# Design review: a minibinder against a Stenotrophomonas DUF4304 protein

The starting design was a 65-residue minibinder that laid two helices across the strands and loops of its target, a DUF4304 domain-containing protein from Stenotrophomonas. All structures and outcomes here were computed, not measured in an assay.

Target: MTQATQSMLKTLTDAVAADFAAAGFVLKRGRHFERVSASGRTHRYTVGLSKQKGWYSLHLTLGLLDRGLMAGVNAVLEQALRDEAFDYPETWPPAVVESTIKARVSKQVVAELTDWRSLRDEAETLEAFNARFGIWLRTFDSLEEVPEWQAQLTASVTLSLEWFRSVDAVDWIEANTDYPALYLLRRRAAHDALQSRYQALLERAPHAQEVRLFHKHLSGFAG

Starting design: MTREELKELILSALKEADKDTFNEKMDAKEDGAPPETVEFYAQLHSIVESFTHEMFEILDKFFSS

Modelled complex:
């Protein structure tokens, strides 16, 4: 990361730091604002900044993390990814396969938001939303070319706090996620709902083999 | 589907791919993955980000006229 990119990242994180501190967040590794909520889950707001030939791209990502739940989900996922029926490219060295599996099964994120349009008020036009908060979608050479960029980042804090409040519940997780939902249904022995949810996921999954293997190993999972 | 809804769907899909490849690169770096793994994700992200930027430019022109 260049000095210019590091400076811009600091400018962006500084712009939201006071608002997040007031809400109990702590900045970690220079780009992750985190707090542990009353439920024991972690709310995470992440600033990602990348630079290509004369432009920056800003990635604002919200995450709901649950270490305990994802430890269970990832144990099942690891069995699926190590199943002999799972196809890896023949040209991949075993070390690449191993590092890929480790990366997949170490994630604690239960739910993630990157498409901020889902937080638009129902009566708000897309044009109005983009005018008050469009920085997340566009590239830019400098912050001066982004209209009201500080106000946009302030809006992102408000939107993120609303999202964290709405998603930090087991009922929401079960209704709105994929593998964590299947795991939760299995854990409470909701077998008909589990089968229905599995079939629905299978029909829309781009990687149906992984979903089948996850379900296979979820069915044999002791807990 | 309106013209504006189509634009936003395309931009959202491009942004999602750009974000995924960026996050895979950053996760690999922060987790101390082997250098060849980090380089693989860095090249993938660079390609996706460049394509996303070019598509943003094209779509802005198209929907501005």
């Amino acid at each position: 990361m260049t000095q210019a990119t590091q400076s811009m990242l600091k400018t962006l994180t500084d712009a939201v730091a006071a608002d997040f501190a007031a809400a109990g967040f702590v900045l970690k590794r220079g780009r992750h604002f985190e707090r542990v909520s009353a439920s024991g889950r972690t709310h995470r707001y992440t600033v990602g900044l990348s630079k290509q030939k004369g432009w920056y791209s800003l990635h604002l990502t919200l995450g709901l993390l649950d270490r305990g739940l994802m430890a269970g989900v990832n144990a099942v996922l690891e069995q699926a990814l190590r199943d002999e029926a799972f196809d890896y490219p023949e040209t991949w060295p075993p070390a690449v396969v191993e590092s890929t599996i480790k990366a997949r099964v170490s994630k604690q994120v239960v739910a993630e938001l990157t498409d901020w349009r889902s937080l638009r008020d129902e009566a708000e036009t897309l044009e109005a939303f983009n005018a008050r908060f469009g920085i997340w979608l566009r590239t830019f050479d400098s912050l001066e070319e982004v209209p009201e960029w500080q106000a946009q980042l302030t809006a992102s804090v408000t939107l993120s706090l609303e999202w964290f409040r709405s998603v930090d519940a087991v009922d929401w997780i079960e209704a709105n996620t994929d593998y964590p939902a299947l795991y939760l249904l299995r854990r409470r022995a909701a077998h008909d709902a589990l089968q229905s949810r599995y079939q629905a996921l299978l029909e829309r999954a781009p990687h149906a083999q992984e979903v089948r293997l996850f379900h296979k190993h979820l069915s044999g999972f002791a807990g | 589907m309106t013209r504006e809804e189509l634009k936003e769907l395309i931009l959202s899909a491009l942004k999602e791919a750009d974000k995924d490849t960026f996050n895979e690169k950053m996760d690999a770096k922060e987790d101390g993955a082997p250098p060849e793994t980090v380089e693989f994700y860095a090249q993938l992200h660079s390609i996706v980000e460049s394509f996303t930027h070019e598509m943003f430019e094209i779509l802005d022109k198209f929907f501005s006229s």

Helix 1 ran from target Leu126 past His59 to Arg31, while helix 2 lay along target Gln52, Trp55 and Arg138. Each step mutated the reference, meaning the best binder so far, and only improvements were carried forward.

## Helix 1 over the target's strands

Step 1 changed glutamate 16, hydrogen-bonded to target Thr114, to asparagine, and phenylalanine 22, resting on target Gly48, Leu49, Ser50 and His59, to leucine. The pair was predicted to leave the binder about as sticky as before. Asn16 only grazed Thr114, while Leu22 still covered Gly48 and Leu49, perhaps preserving enough nonpolar contact.

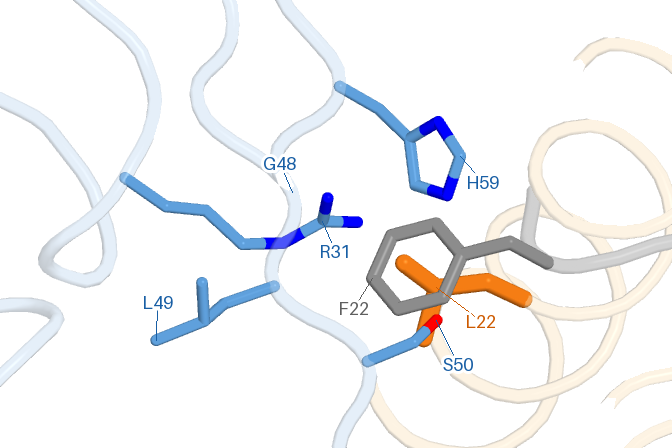
Phenylalanine 22 to leucine near target Gly48, Leu49 and His59, with the old side chain gray, the new one orange and target residues blue. Dashes in these pictures mark polar contacts in a single prediction; the text follows the consensus of the predictions, so the two can differ.

Step 2 mutated the same strand-facing phenylalanine 22 to asparagine. Predicted binding deteriorated against the reference. No reliable structure emerged, but a small polar amide probably covers this patch poorly.

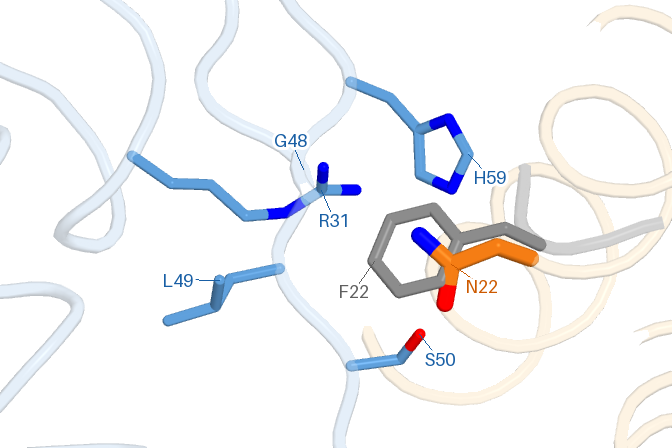
Phenylalanine 22 to asparagine, with target Gly48, Leu49, Ser50 and His59.

Step 3 changed lysine 15 to histidine and histidine 53 to tyrosine. Lys15 had hydrogen-bonded to target Ser57, His59 and the backbone of Leu58 and Trp136, and His53 had leaned on target Trp55. The computed consequence for complex formation was a loss. The new contacts were uncertain, though histidine may lack lysine's reach.

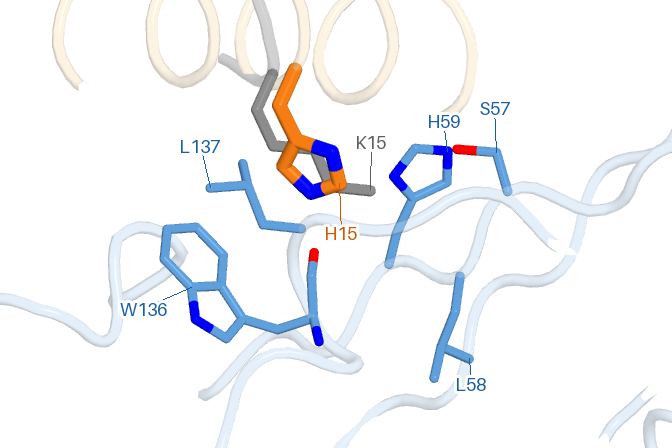
Lysine 15 to histidine, with target Ser57, Leu58, His59 and Trp136.

## Helix 2 and the flanking contacts

Step 4 mutated histidine 53, against target Trp55, to methionine. The modelled binder was no more or less sticky. Methionine could not be placed reliably, but might also lie against an aromatic ring.

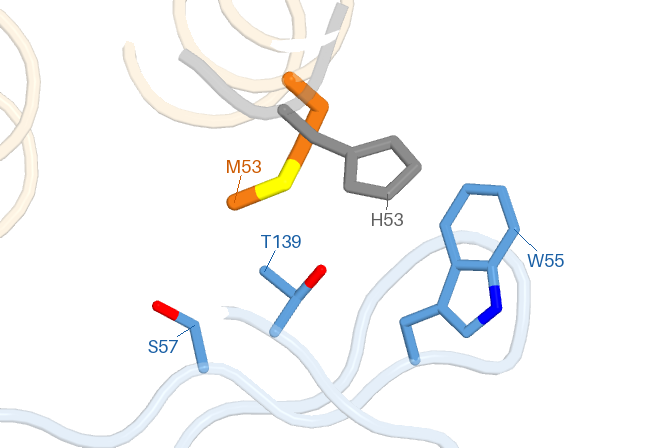
Histidine 53 to methionine, with target Trp55, Ser57 and Thr139.

Step 5 changed glutamates 8 and 49 to arginine. Glu8 had contacted target Arg117, Leu126 and Asn130, and Glu49 target Ser50 and Gln52. Predicted binding fell below the reference. Without a dependable structure, neither bulky charge reversal could be singled out.

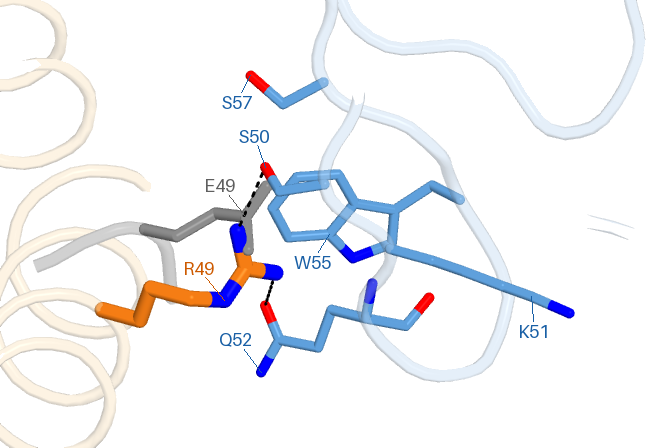
Glutamate 49 to arginine, with target Ser50, Gln52 and Trp55.

Step 6 changed glutamate 4, which had no steady partner, to glutamine, and aspartate 60, salt-bridged to target Arg138, to leucine. Complex formation was predicted to suffer. The geometry was unresolved, but leucine cannot form that bridge, a possible cause.

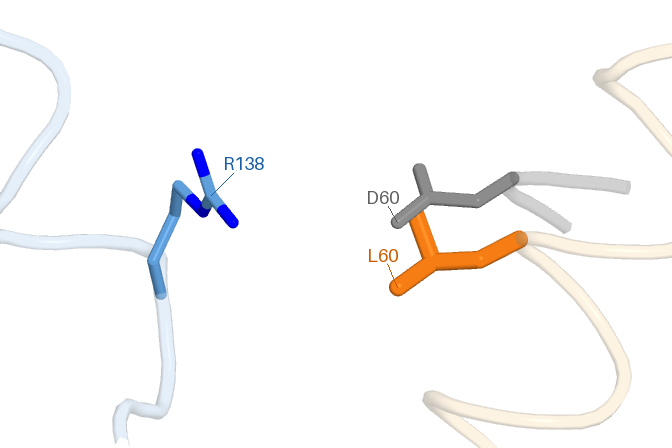
Aspartate 60 to leucine, with target Arg138.

Step 7 mutated histidine 53, beside target Trp55, to tyrosine alone. Predicted stickiness stayed about level, with the contacts uncertain. This pointed to the replacement of Lys15 as the likelier cost in step 3.

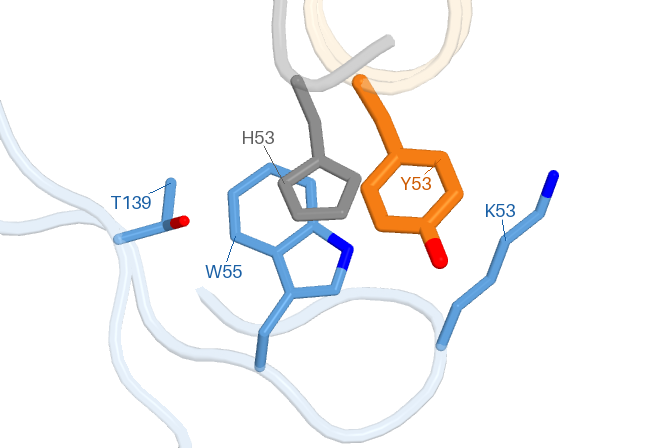
Histidine 53 to tyrosine, with target Lys53, Trp55 and Thr139.

Step 8 changed serine 46, which brushed target Gln52, to threonine, and aspartate 60, the partner of target Arg138, to glutamine. Computed binding weakened relative to the reference, with no trustworthy structure. Loss of the acid was a suspect shared with step 6, though never tested alone.

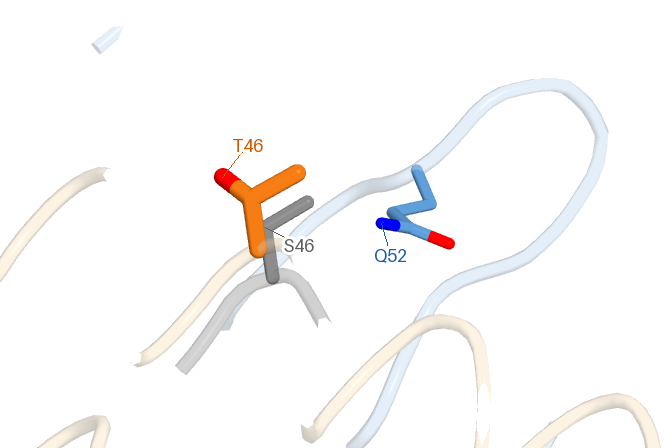
Serine 46 to threonine, with target Gln52.

## The strand face and target Arg117

Step 9 changed glutamate 4, without a stable contact, to leucine, and phenylalanine 22, over target Gly48 and Leu49, to glutamate. The predicted effect on complex formation was a loss. Placement was uncertain, but burying a charge where the ring had been would probably be costly.

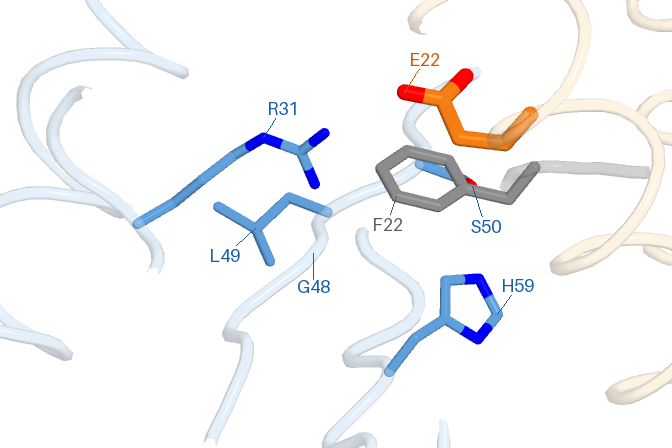
Phenylalanine 22 to glutamate, with target Arg31, Gly48, Leu49 and His59.

Step 10 mutated leucine 9, which scarcely reached target Arg117, to alanine. The binder was expected to be about equally sticky. Although no firm structure resulted, leucine's bulk seemed dispensable.

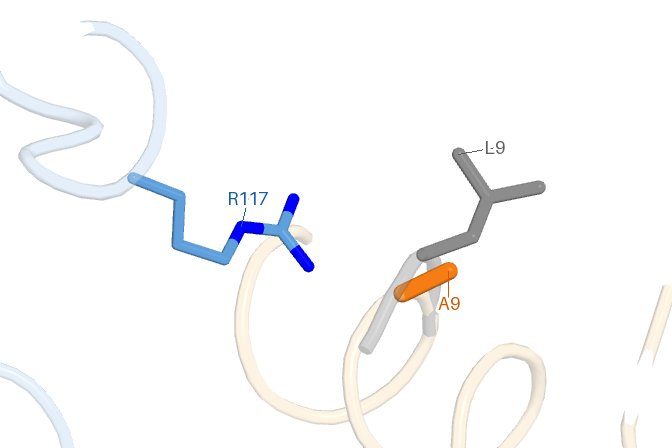
Leucine 9 to alanine, with target Arg117.

Step 11 changed leucine 9, at the edge of target Arg117, to aspartate, and glutamate 49, against target Ser50 and Gln52, to asparagine. Predicted binding improved, and this became the reference. Asp9 formed a salt bridge with Arg117, and Asn49 hydrogen-bonded to target Trp55. Pairing the arginine with an acid plausibly helped, but either mutation could have been responsible.

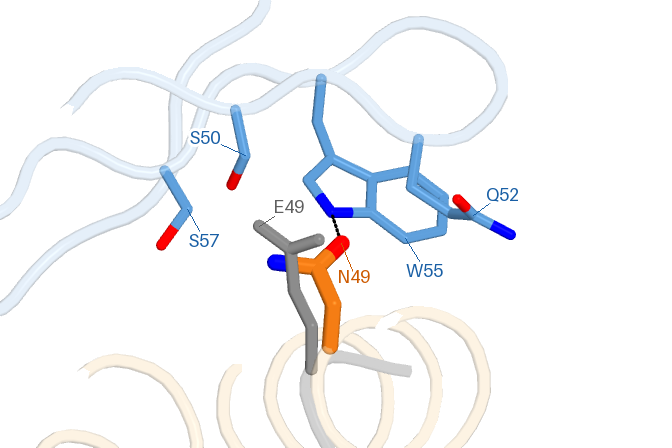
Glutamate 49 to asparagine, with target Ser50, Gln52, Trp55 and Ser57.

Step 12 mutated lysine 19 to threonine. The lysine had lain against target His59 and Thr114 and salt-bridged to Glu112. The computed consequence was a large gain in complex formation, and the mutation was kept. Thr19 gave up the bridge, retained the packing and hydrogen-bonded to His59. A compact hydroxyl side chain probably fitted here at less cost than a long, charged one.

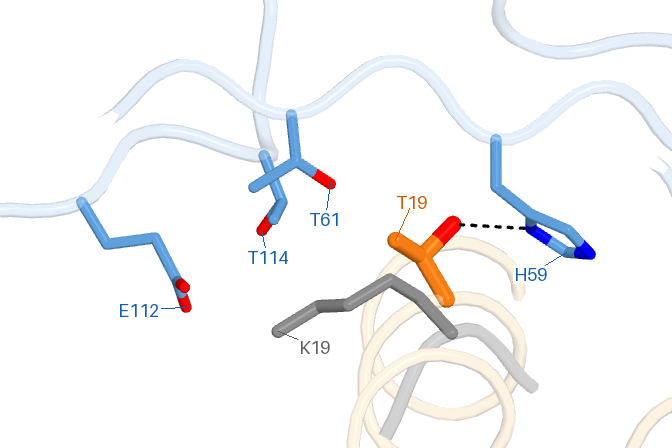
Lysine 19 to threonine, with target His59, Thr61, Glu112 and Thr114.

## Both helices, from target Leu126 to the strands

Step 13 changed glutamate 8, touching target Leu126 and hydrogen-bonded to Asn130, to lysine, and glutamate 16, near the like-charged target Asp115, to serine. The pair made the modelled binder less sticky. Ser16 hydrogen-bonded to target Thr114, but Lys8 merely lay against Leu126 and Asn130, and binder Ser12 lost its bond to target Arg117. The lost bonds may have outweighed the new ones.

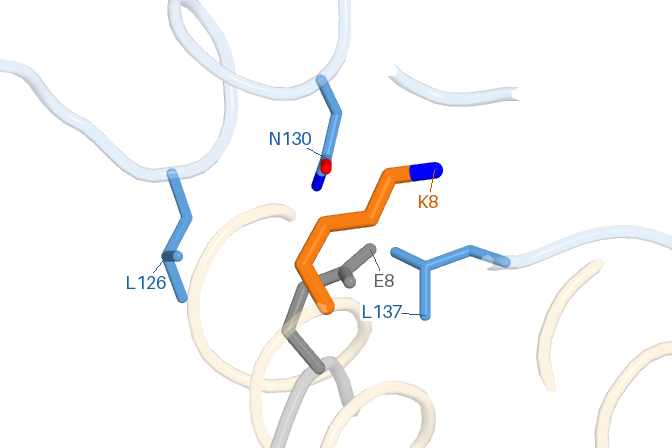
Glutamate 8 to lysine, with target Leu126, Asn130 and Leu137.

Step 14 changed asparagine 49, hydrogen-bonded to target Trp55 and Ser57, and serine 64, a loop residue without a steady partner, both to aspartate. Predicted binding held steady. Asp49 kept those bonds and added one to target Gln52, to no evident benefit, while Asp64 stayed unengaged.

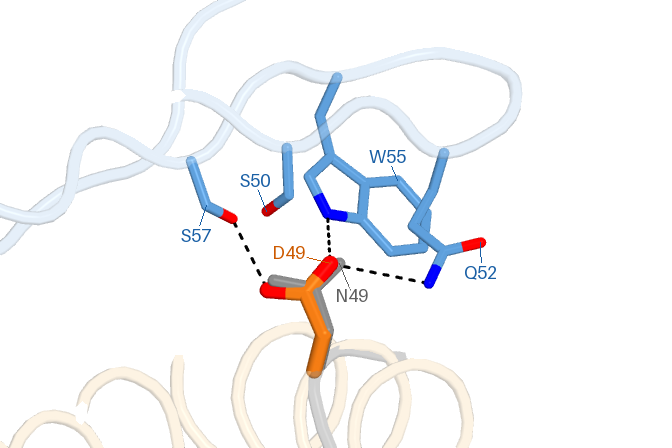
Asparagine 49 to aspartate, with target Gln52, Trp55 and Ser57.

Step 15 mutated phenylalanine 22, still covering target Gly48, Leu49, Ser50 and His59, to aspartate. Complex formation was predicted to decline. Asp22 touched only His59, suggesting that this patch needs a larger, nonpolar side chain.

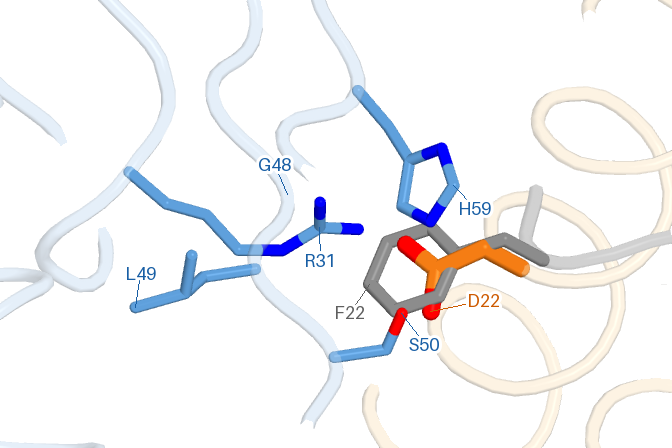
Phenylalanine 22 to aspartate, with target Gly48, Leu49, Ser50 and His59.

Step 16 changed leucine 11, resting on target Leu137, to lysine, and glutamate 16, beside target Asp115, to arginine. The binder was predicted to be stickier and became the reference. Lys11 kept the packing and added a hydrogen bond to the Leu137 backbone. Arg16 turned repulsion from Asp115 into a salt bridge, though it approached the positive target Arg117. Either mutation might explain the gain, which came despite binder Asp60 losing its bridge to target Arg138.

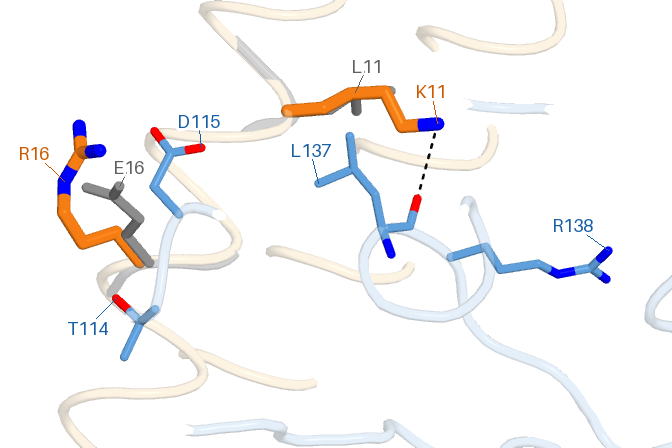
Glutamate 16 to arginine and leucine 11 to lysine, with target Asp115 and Leu137.

Step 17 changed lysine 15, bonded to the backbone of target Leu58 and Trp136, to serine, and histidine 53, against target Trp55 and Thr139, to asparagine. Predicted binding deteriorated sharply. Ser15 held Trp136 but reached neither Leu58 nor target Leu137, and Asn53 kept only packing against Thr139. Shortening Lys15 was a likely cause, although Asn53 may have contributed.

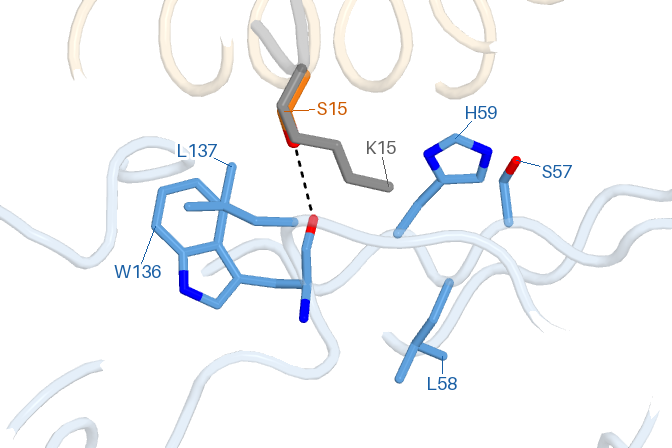
Lysine 15 to serine, with target Leu58, Trp136 and Leu137.

Step 18 changed glutamate 8, on target Leu126 and Asn130, and asparagine 49, bonded to target Trp55 and Ser57, both to aspartate. Computed complex formation showed no clear difference. Both kept their partners, Asp8 adding a salt bridge to target Arg117 and Asp49 a hydrogen bond to target Gln52. The contacts did not explain the level result.

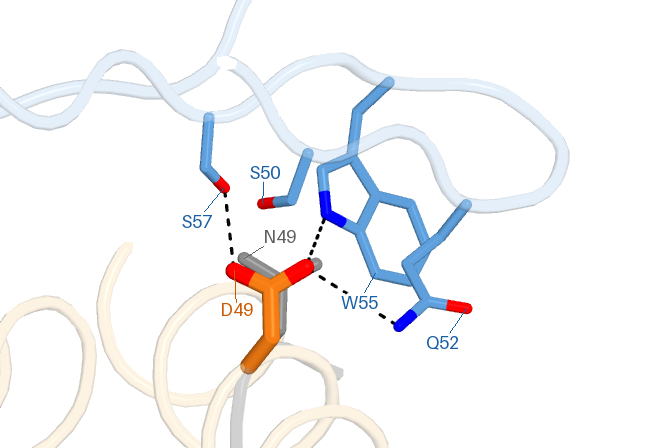
Asparagine 49 to aspartate, with target Ser50, Gln52, Trp55 and Ser57.

## The whole interface

The best design came from step 16 and was predicted to bind far better than the start. It carried leucine 9 to aspartate, leucine 11 to lysine, glutamate 16 to arginine, lysine 19 to threonine and glutamate 49 to asparagine.

Final design: MTREELKEDIKSALKRADTDTFNEKMDAKEDGAPPETVEFYAQLHSIVNSFTHEMFEILDKFFSS

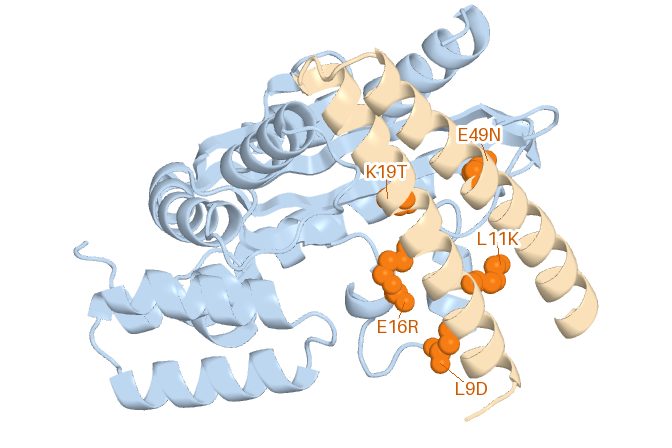
The final complex, with the target pale blue, the binder pale orange and side chains that differ from the start as orange spheres.

The predictions favored an interface carried mainly by helix 1. It wanted threonine at 19 against target His59, the clearest single gain, a long lysine at 15 reaching the backbone of target Leu58 and Trp136, and a sizeable hydrophobic residue at 22 over target Gly48 and Leu49. On the evidence of paired mutations, they also favored an acid at 9 facing target Arg117, lysine at 11 by target Leu137, arginine at 16 facing target Asp115, and asparagine or aspartate at 49 beside target Trp55.

Binder position 53 tolerated methionine and tyrosine, and position 8 accepted either acid. The predictions argued against asparagine or acids at 22 and, less directly, against shorter residues at 15 and positive charge at 8. Replacing binder Asp60 remained a risk, although the best design did without its salt bridge.